The target is a GST N-terminal domain-containing protein from Grimontia sp. AD028.

Target sequence: MNKIFKNAGLMPSKTIHTKKGRSMPELNAHNLYHKNYCPFCLKVRAALKMMNLDVALVDVGADREAYQELVTEGGRGMVPCLRIEHDDGTVEWMYESDDIIEYFEENFAK

Starting nanobody, numbered sequentially along the chain: QVQLQESGGGLVQAGGSLRLSCAASGNTRSLVVMGWYRQAPGKEREFVAAIFRDGEAHYADSVKGRFTISRDNAKNTVYLQMNSLKPEDTAVYYCASILYGYWGQGTQVTVSS

All structures here are modeled, so read every effect on binding as a prediction rather than a measurement.

## Mutant 1: Asp54Glu and Gly101Asp

The binder's Asp54, in CDR2, forms a salt bridge with target Lys49, while Gly101 in CDR3 has no consistent contact. Together, these mutations yield a binder predicted to be tighter, and it becomes the current lead.

Glu54 keeps the bridge, and Asp101 still makes no lasting contact. Elsewhere, the binder's framework Phe47 picks up target Pro39, and its His58 loses a hydrogen bond to target Arg45. Glutamate's longer reach may suit the lysine, but neither mutation is tested alone.

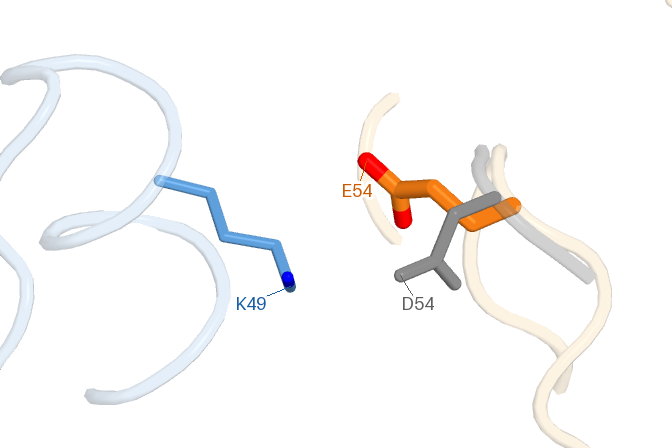
Asp54Glu beside target Lys49, with the old side chain in gray, the new one in orange and target residues in blue. Throughout, dashed lines are the polar contacts of just the one model drawn; the text goes by what most predictions agree on, which may be fewer bonds.

## Mutant 2: Phe52Trp and Leu99Ile

Phe52 in CDR2 rests against the target's Leu42, Arg45 and Lys49, and Leu99 in CDR3 covers target Ala46 and Ala47. For this variant, the predicted strength of binding shrinks relative to the current lead.

No reliable binding pose emerges. Both mutations stay hydrophobic, so shape may be the trouble, whether from the larger ring or the shifted branch.

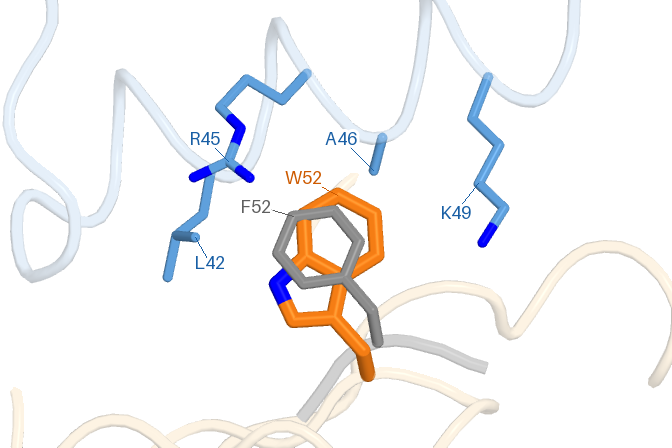
Phe52Trp with target Leu42, Arg45, Ala46 and Lys49.

## Mutant 3: Glu54Asp and His58Phe

Glu54 pairs with target Lys49, and His58, also in CDR2, lies against the target's loop residues Asn36 and Tyr37. Changing both is expected to lower affinity.

The binder's placement becomes uncertain. Phenylalanine lacks histidine's hydrogen-bonding nitrogens, which could matter beside a polar loop, but the return to the shorter aspartate may also contribute.

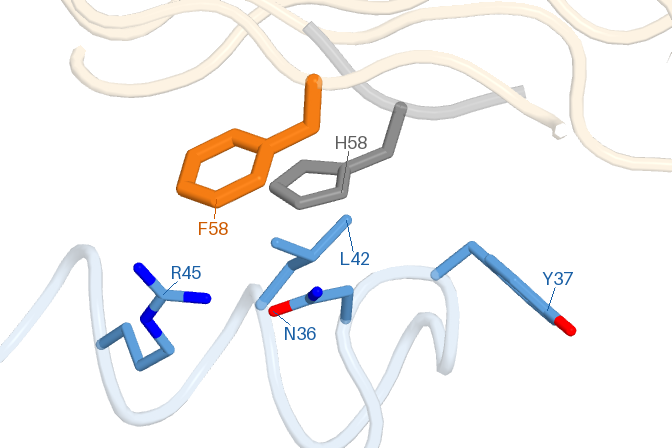
His58Phe with target Asn36, Tyr37, Leu42 and Arg45.

## Mutant 4: Val33Trp and Glu56Tyr

Let's talk about Val33 in CDR1, which sits on target Ala46, and Glu56 in CDR2, which forms a salt bridge with target Arg45. Replacing them with these aromatics hurts predicted binding badly.

The model settles on no dependable arrangement. Tryptophan may be too large to lie against the helix, and tyrosine gives up the charge that complements the arginine.

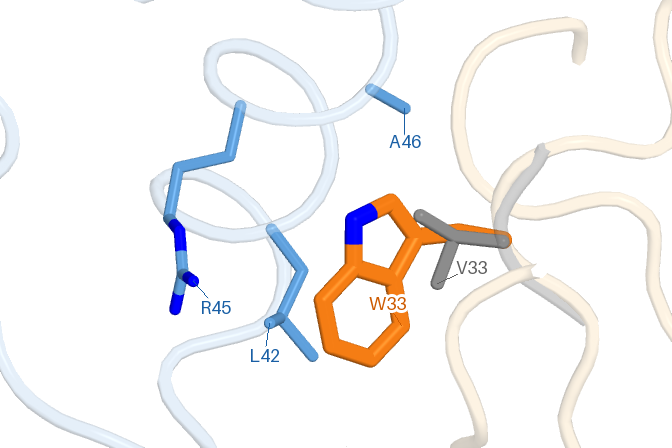
Val33Trp with target Leu42, Arg45 and Ala46, the variant overlaid on the earlier design's pose.

## Mutant 5: Glu54Asn and Leu99Asp

Glu54 supplies the negative charge opposite target Lys49, and Leu99 covers the target's Ala46 and Ala47. When you put both mutations into the binder, predicted affinity falls sharply.

There is no trustworthy pose to inspect. Neutral asparagine cannot form a salt bridge, and aspartate would pay to shed its water against nonpolar alanines, so either could be responsible.

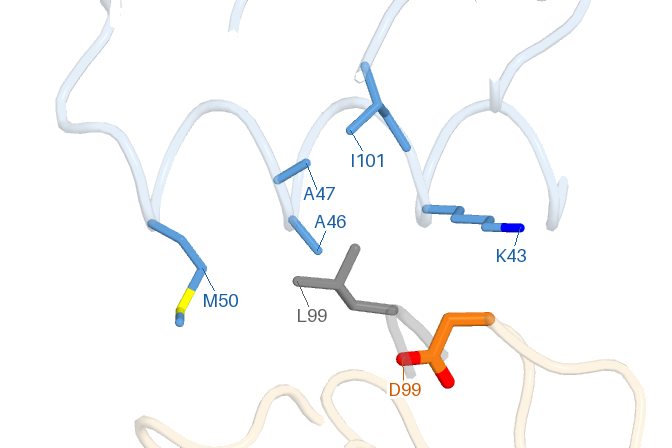
Leu99Asp with target Lys43, Ala46, Ala47, Met50 and Ile101.

## Mutant 6: Phe52Glu and Glu56Trp

Phe52 contacts the target's Leu42, Arg45 and Lys49, while Glu56 pairs with that same arginine. These mutations yield a much looser binder in the prediction.

The docking is unresolved. This stretch still has an acid and an aromatic, but in exchanged places, which suggests that the position of each matters more than the loop's overall composition.

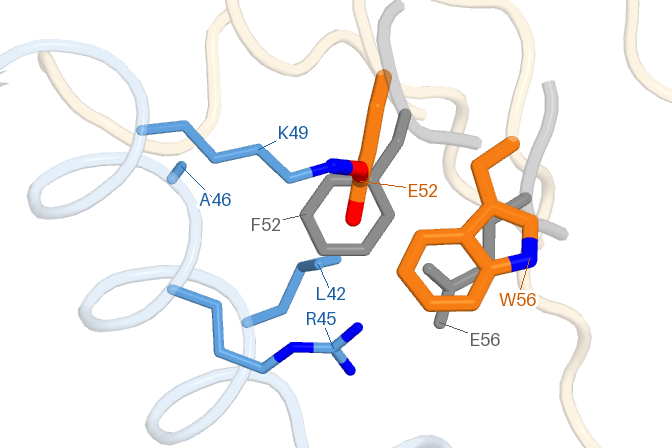
Phe52Glu and Glu56Trp with target Leu42, Arg45, Ala46 and Lys49.

## Mutant 7: Leu99Ile

This time the only residue changed is Leu99, over target Ala46 and Ala47. For this variant, the computed strength of binding shrinks dramatically.

No convincing complex appears. Isoleucine matches leucine in size but branches next to the backbone, which may spoil the fit or the shape of CDR3. The predicted loss exceeds that of mutant 2, which also carries Phe52Trp, so that earlier result is no evidence against tryptophan.

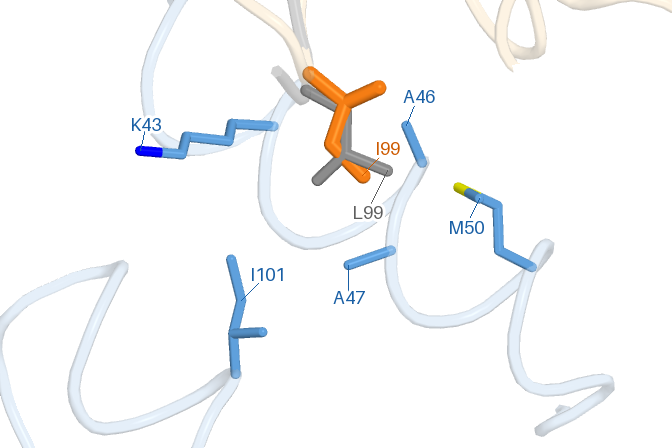
Leu99Ile with target Lys43, Ala46, Ala47, Met50 and Ile101.

## Mutant 8: Val33His

Val33 makes a small nonpolar contact with target Ala46. Histidine in its place is expected to lower affinity greatly.

The model cannot place this binder with confidence. A rigid, polar ring probably suits the patch poorly, since alanine's methyl group offers it no hydrogen-bonding partner.

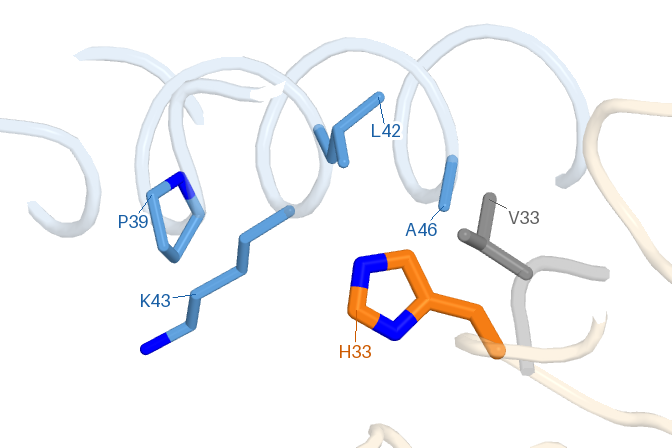
Val33His with target Pro39, Leu42, Lys43 and Ala46.

## Mutant 9: Ile98Asp and Tyr100Asp

Let's talk about the CDR3 residues flanking Leu99. Ile98 leans on target Leu42 and Lys43, and Tyr100 just grazes target Met50. Turning both into aspartate hurts predicted binding.

The pose is too uncertain to assign contacts. Despite the nearby lysine, trading hydrophobic surface for charge probably costs more than it returns, though the individual effects are unknown.

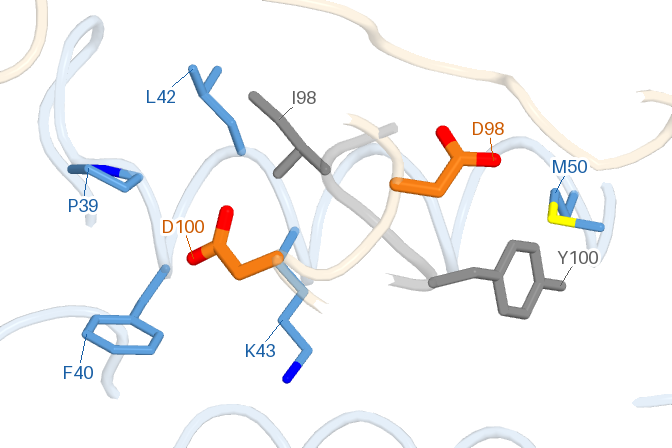
Ile98Asp and Tyr100Asp with target Pro39, Phe40, Leu42, Lys43 and Met50.

## Mutant 10: Glu54Leu

Glu54's contact is its salt bridge to target Lys49. When you put leucine here, modeled affinity falls steeply.

No clear binding mode survives. Leucine is similar in size but uncharged, so this single mutation suggests that the acid matters in the current lead, consistent with the asparagine in mutant 5.

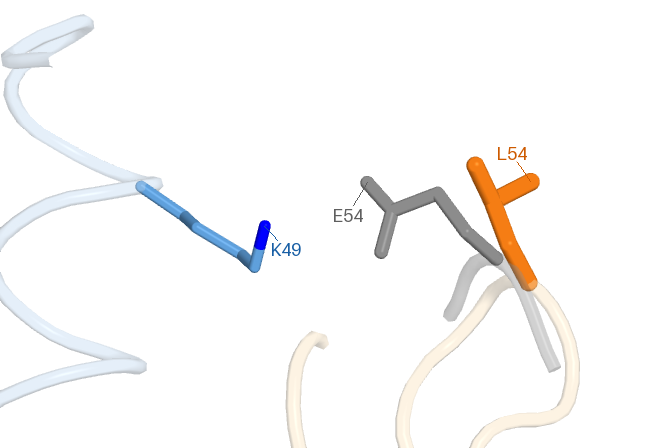
Glu54Leu beside target Lys49.

## Mutant 11: Leu99Val

Leu99 lies across target Ala46 and Ala47. Valine at this position yields a binder predicted to be looser than the current lead.

Its position on the target is again ambiguous. Valine shares isoleucine's early branch, which supports a preference for leucine's shape, although nothing here explains why it costs less than isoleucine.

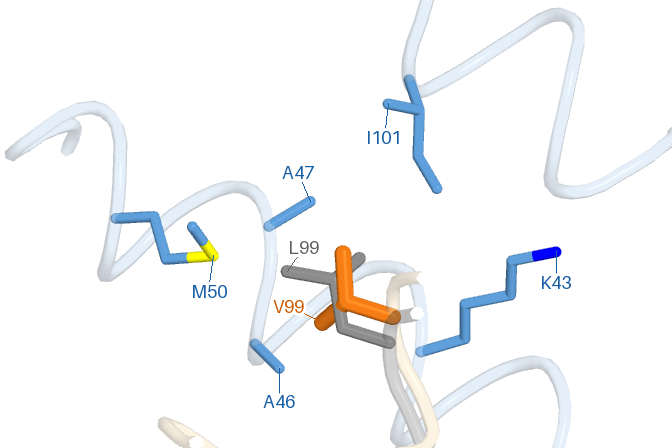
Leu99Val with target Lys43, Ala46, Ala47, Met50 and Ile101.

## Mutant 12: Tyr59Ser

Tyr59, at the end of CDR2, only brushes target Tyr37. For the Tyr59Ser variant, the predicted strength of binding grows, and it takes over as the current lead.

Ser59 has the same marginal contact, so the interface does not explain the gain. An indirect effect on the loop is possible.

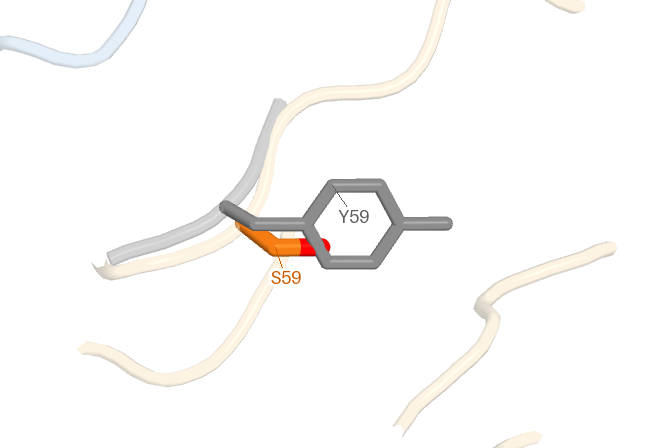
Tyr59Ser, with no target residue close enough to be drawn.

## Mutant 13: Ser30Lys and Val33Leu

In CDR1, Ser30 skims target Met50 and Val33 rests on target Ala46. This pair of mutations is expected to raise affinity substantially, and both carry forward into the current lead.

Lys30 has no persistent contact, while Leu33 reaches target Leu42 as well as Ala46. The surrounding packing shifts too. The binder's Phe52 gains target Ala46, His58 gains Leu42, and Leu99 gains Lys43. Meanwhile its Val32 lets go of target Lys49, and Phe47 and Ile98 leave Leu42.

Leucine plausibly fills space that valine leaves open, without the rigid rings of tryptophan or histidine. Still, no variant separates its effect from that of Lys30.

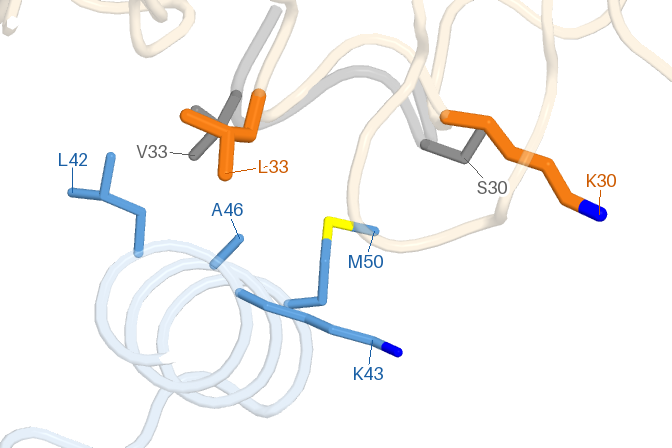
Val33Leu and Ser30Lys with target Leu42, Lys43, Ala46 and Met50.

## Mutant 14: Leu99Ile and Tyr100Pro

Let's talk about CDR3 in the current lead, where Leu99 touches target Lys43, Ala46 and Ala47, and Tyr100 has a glancing contact with Met50. These mutations hurt predicted binding severely.

Ile99 keeps leucine's partners and adds Met50, which Pro100 only grazes. The binder's Val32 also gains target Ala46, and Ile98 gains Lys43. These added contacts do not explain the loss. Isoleucine is already unfavorable alone in mutant 7, and proline may further constrain the loop.

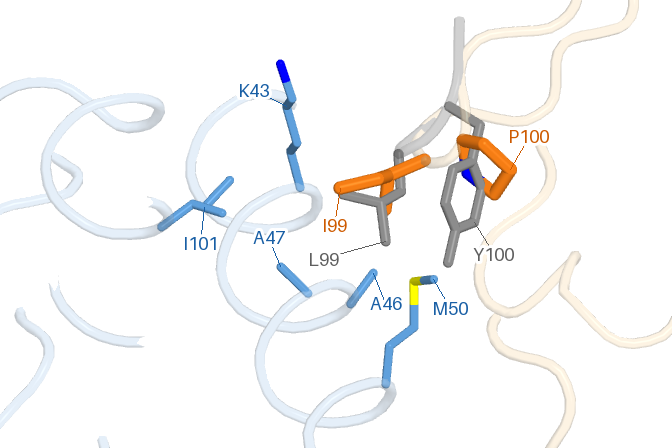
Leu99Ile and Tyr100Pro with target Lys43, Ala46, Ala47, Met50 and Ile101, the old binder overlaid on the new pose.

## Mutant 15: His58Thr and Tyr100Leu

His58 hydrogen-bonds to the backbone of target Asn36 and nestles against Asn36 and Leu42, while Tyr100 sits at the edge of target Met50. When you put in both mutations, computed affinity falls a long way.

Thr58 preserves histidine's contacts, including the hydrogen bond, and Leu100 has no regular partner. The binder's Lys30 now meets target Met50, and Val32 meets Ala46 and Lys49. The contacts offer no clear cause, though the smaller side chains may fill the space less well.

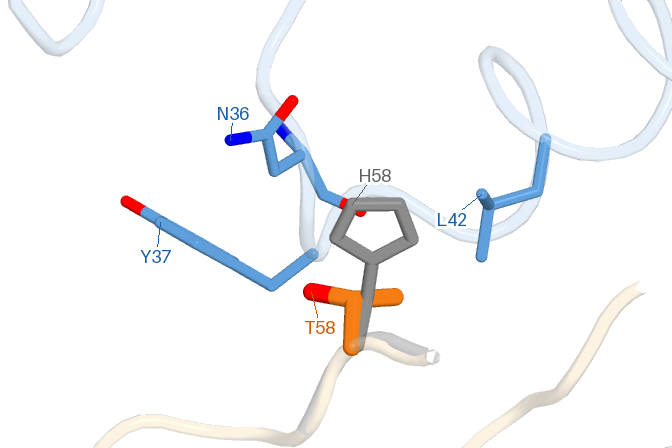
His58Thr with target Asn36, Tyr37 and Leu42, the old binder overlaid on the new pose.

## Mutant 16: Ser59Asn and Leu99Tyr

Ser59 is only loosely in touch with target Tyr37, whereas Leu99 packs against target Lys43, Ala46 and Ala47. The double mutation yields a binder modeled as far looser.

Asn59 stays peripheral. Tyr99 keeps the alanines, loses Lys43, reaches the target's Met50 and Ile101, and hydrogen-bonds to its Glu105. The binder's Val32 gains target Lys49, and Tyr100 settles onto Met50. The larger ring may distort the fit despite these additions, but Asn59 cannot be ruled out.

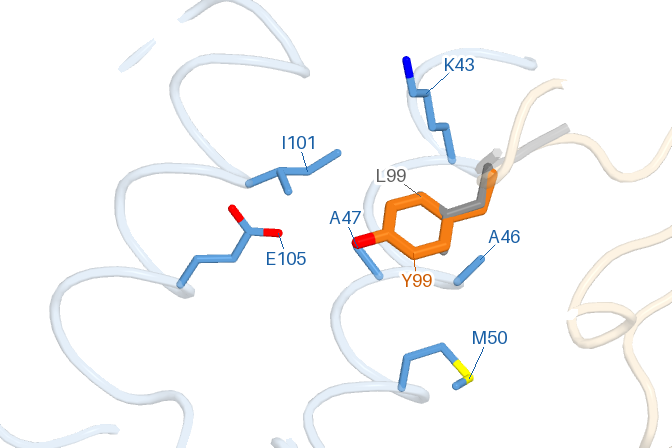
Leu99Tyr with target Lys43, Ala46, Ala47, Met50, Ile101 and Glu105.

## Mutant 17: Val32Pro and Phe52Val

Val32 in CDR1 contacts target Met50, and Phe52 spans the target's Leu42, Arg45, Ala46 and Lys49. For this variant, the expected strength of binding shrinks drastically.

No credible pose is found. Valine is probably too small to replace the ring's broad contact, and proline may bend CDR1 just before Leu33.

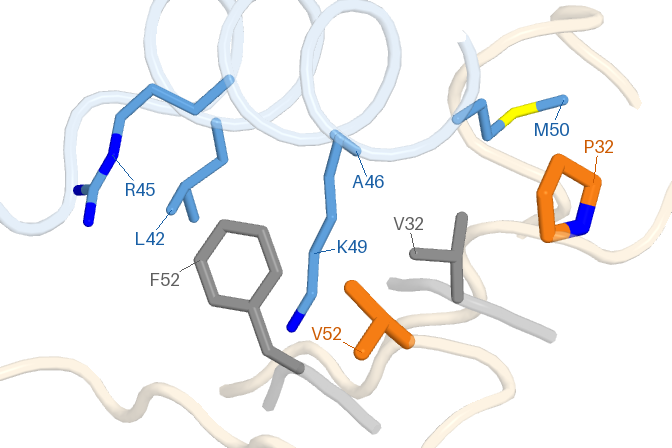
Phe52Val and Val32Pro with target Leu42, Arg45, Ala46, Lys49 and Met50.

## What the predictions favor

The best design overall is mutant 13, carrying Ser30Lys, Val33Leu, Asp54Glu, Tyr59Ser and Gly101Asp. It has a confidently modeled interface and is predicted to bind far better than the start.

Final sequence: QVQLQESGGGLVQAGGSLRLSCAASGNTRKLVLMGWYRQAPGKEREFVAAIFREGEAHSADSVKGRFTISRDNAKNTVYLQMNSLKPEDTAVYYCASILYDYWGQGTQVTVSS

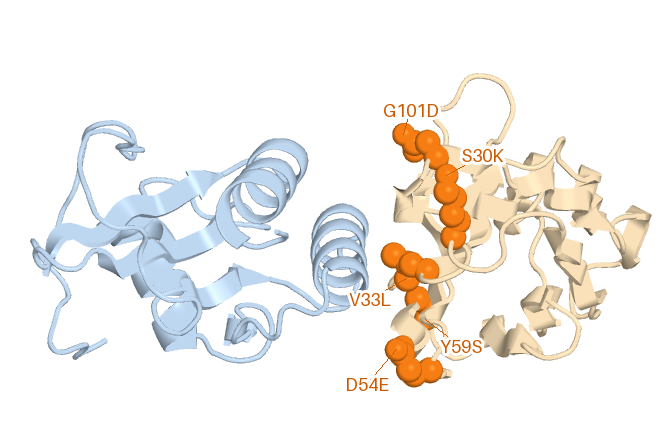
The final complex, with the target pale blue, the binder pale orange and side chains that differ from the start as orange spheres.

The predictions favor well-fitted hydrophobic side chains along the target helix running from Leu42 to Met50. The binder's Leu33, Phe52 and Leu99 converge on target Ala46, with Val32 on target Met50 and Phe47 on target Pro39. Position 33 does best with a flexible aliphatic residue, position 52 with its aromatic ring retained, and position 99 with leucine specifically.

Around that core, the models favor binder Glu56 opposite target Arg45 and binder His58 against the Asn36 backbone, though both are only changed in pairs. An acid at binder position 54 also looks worth keeping, although its earlier bridge to target Lys49 is not among the final design's contacts.

Avoid rings at binder position 33, early-branching or bulky replacements at 99, and charges in place of the hydrophobic contacts. Be wary of judging a mutation by added contacts alone, since several mutants here gain partners while losing predicted affinity.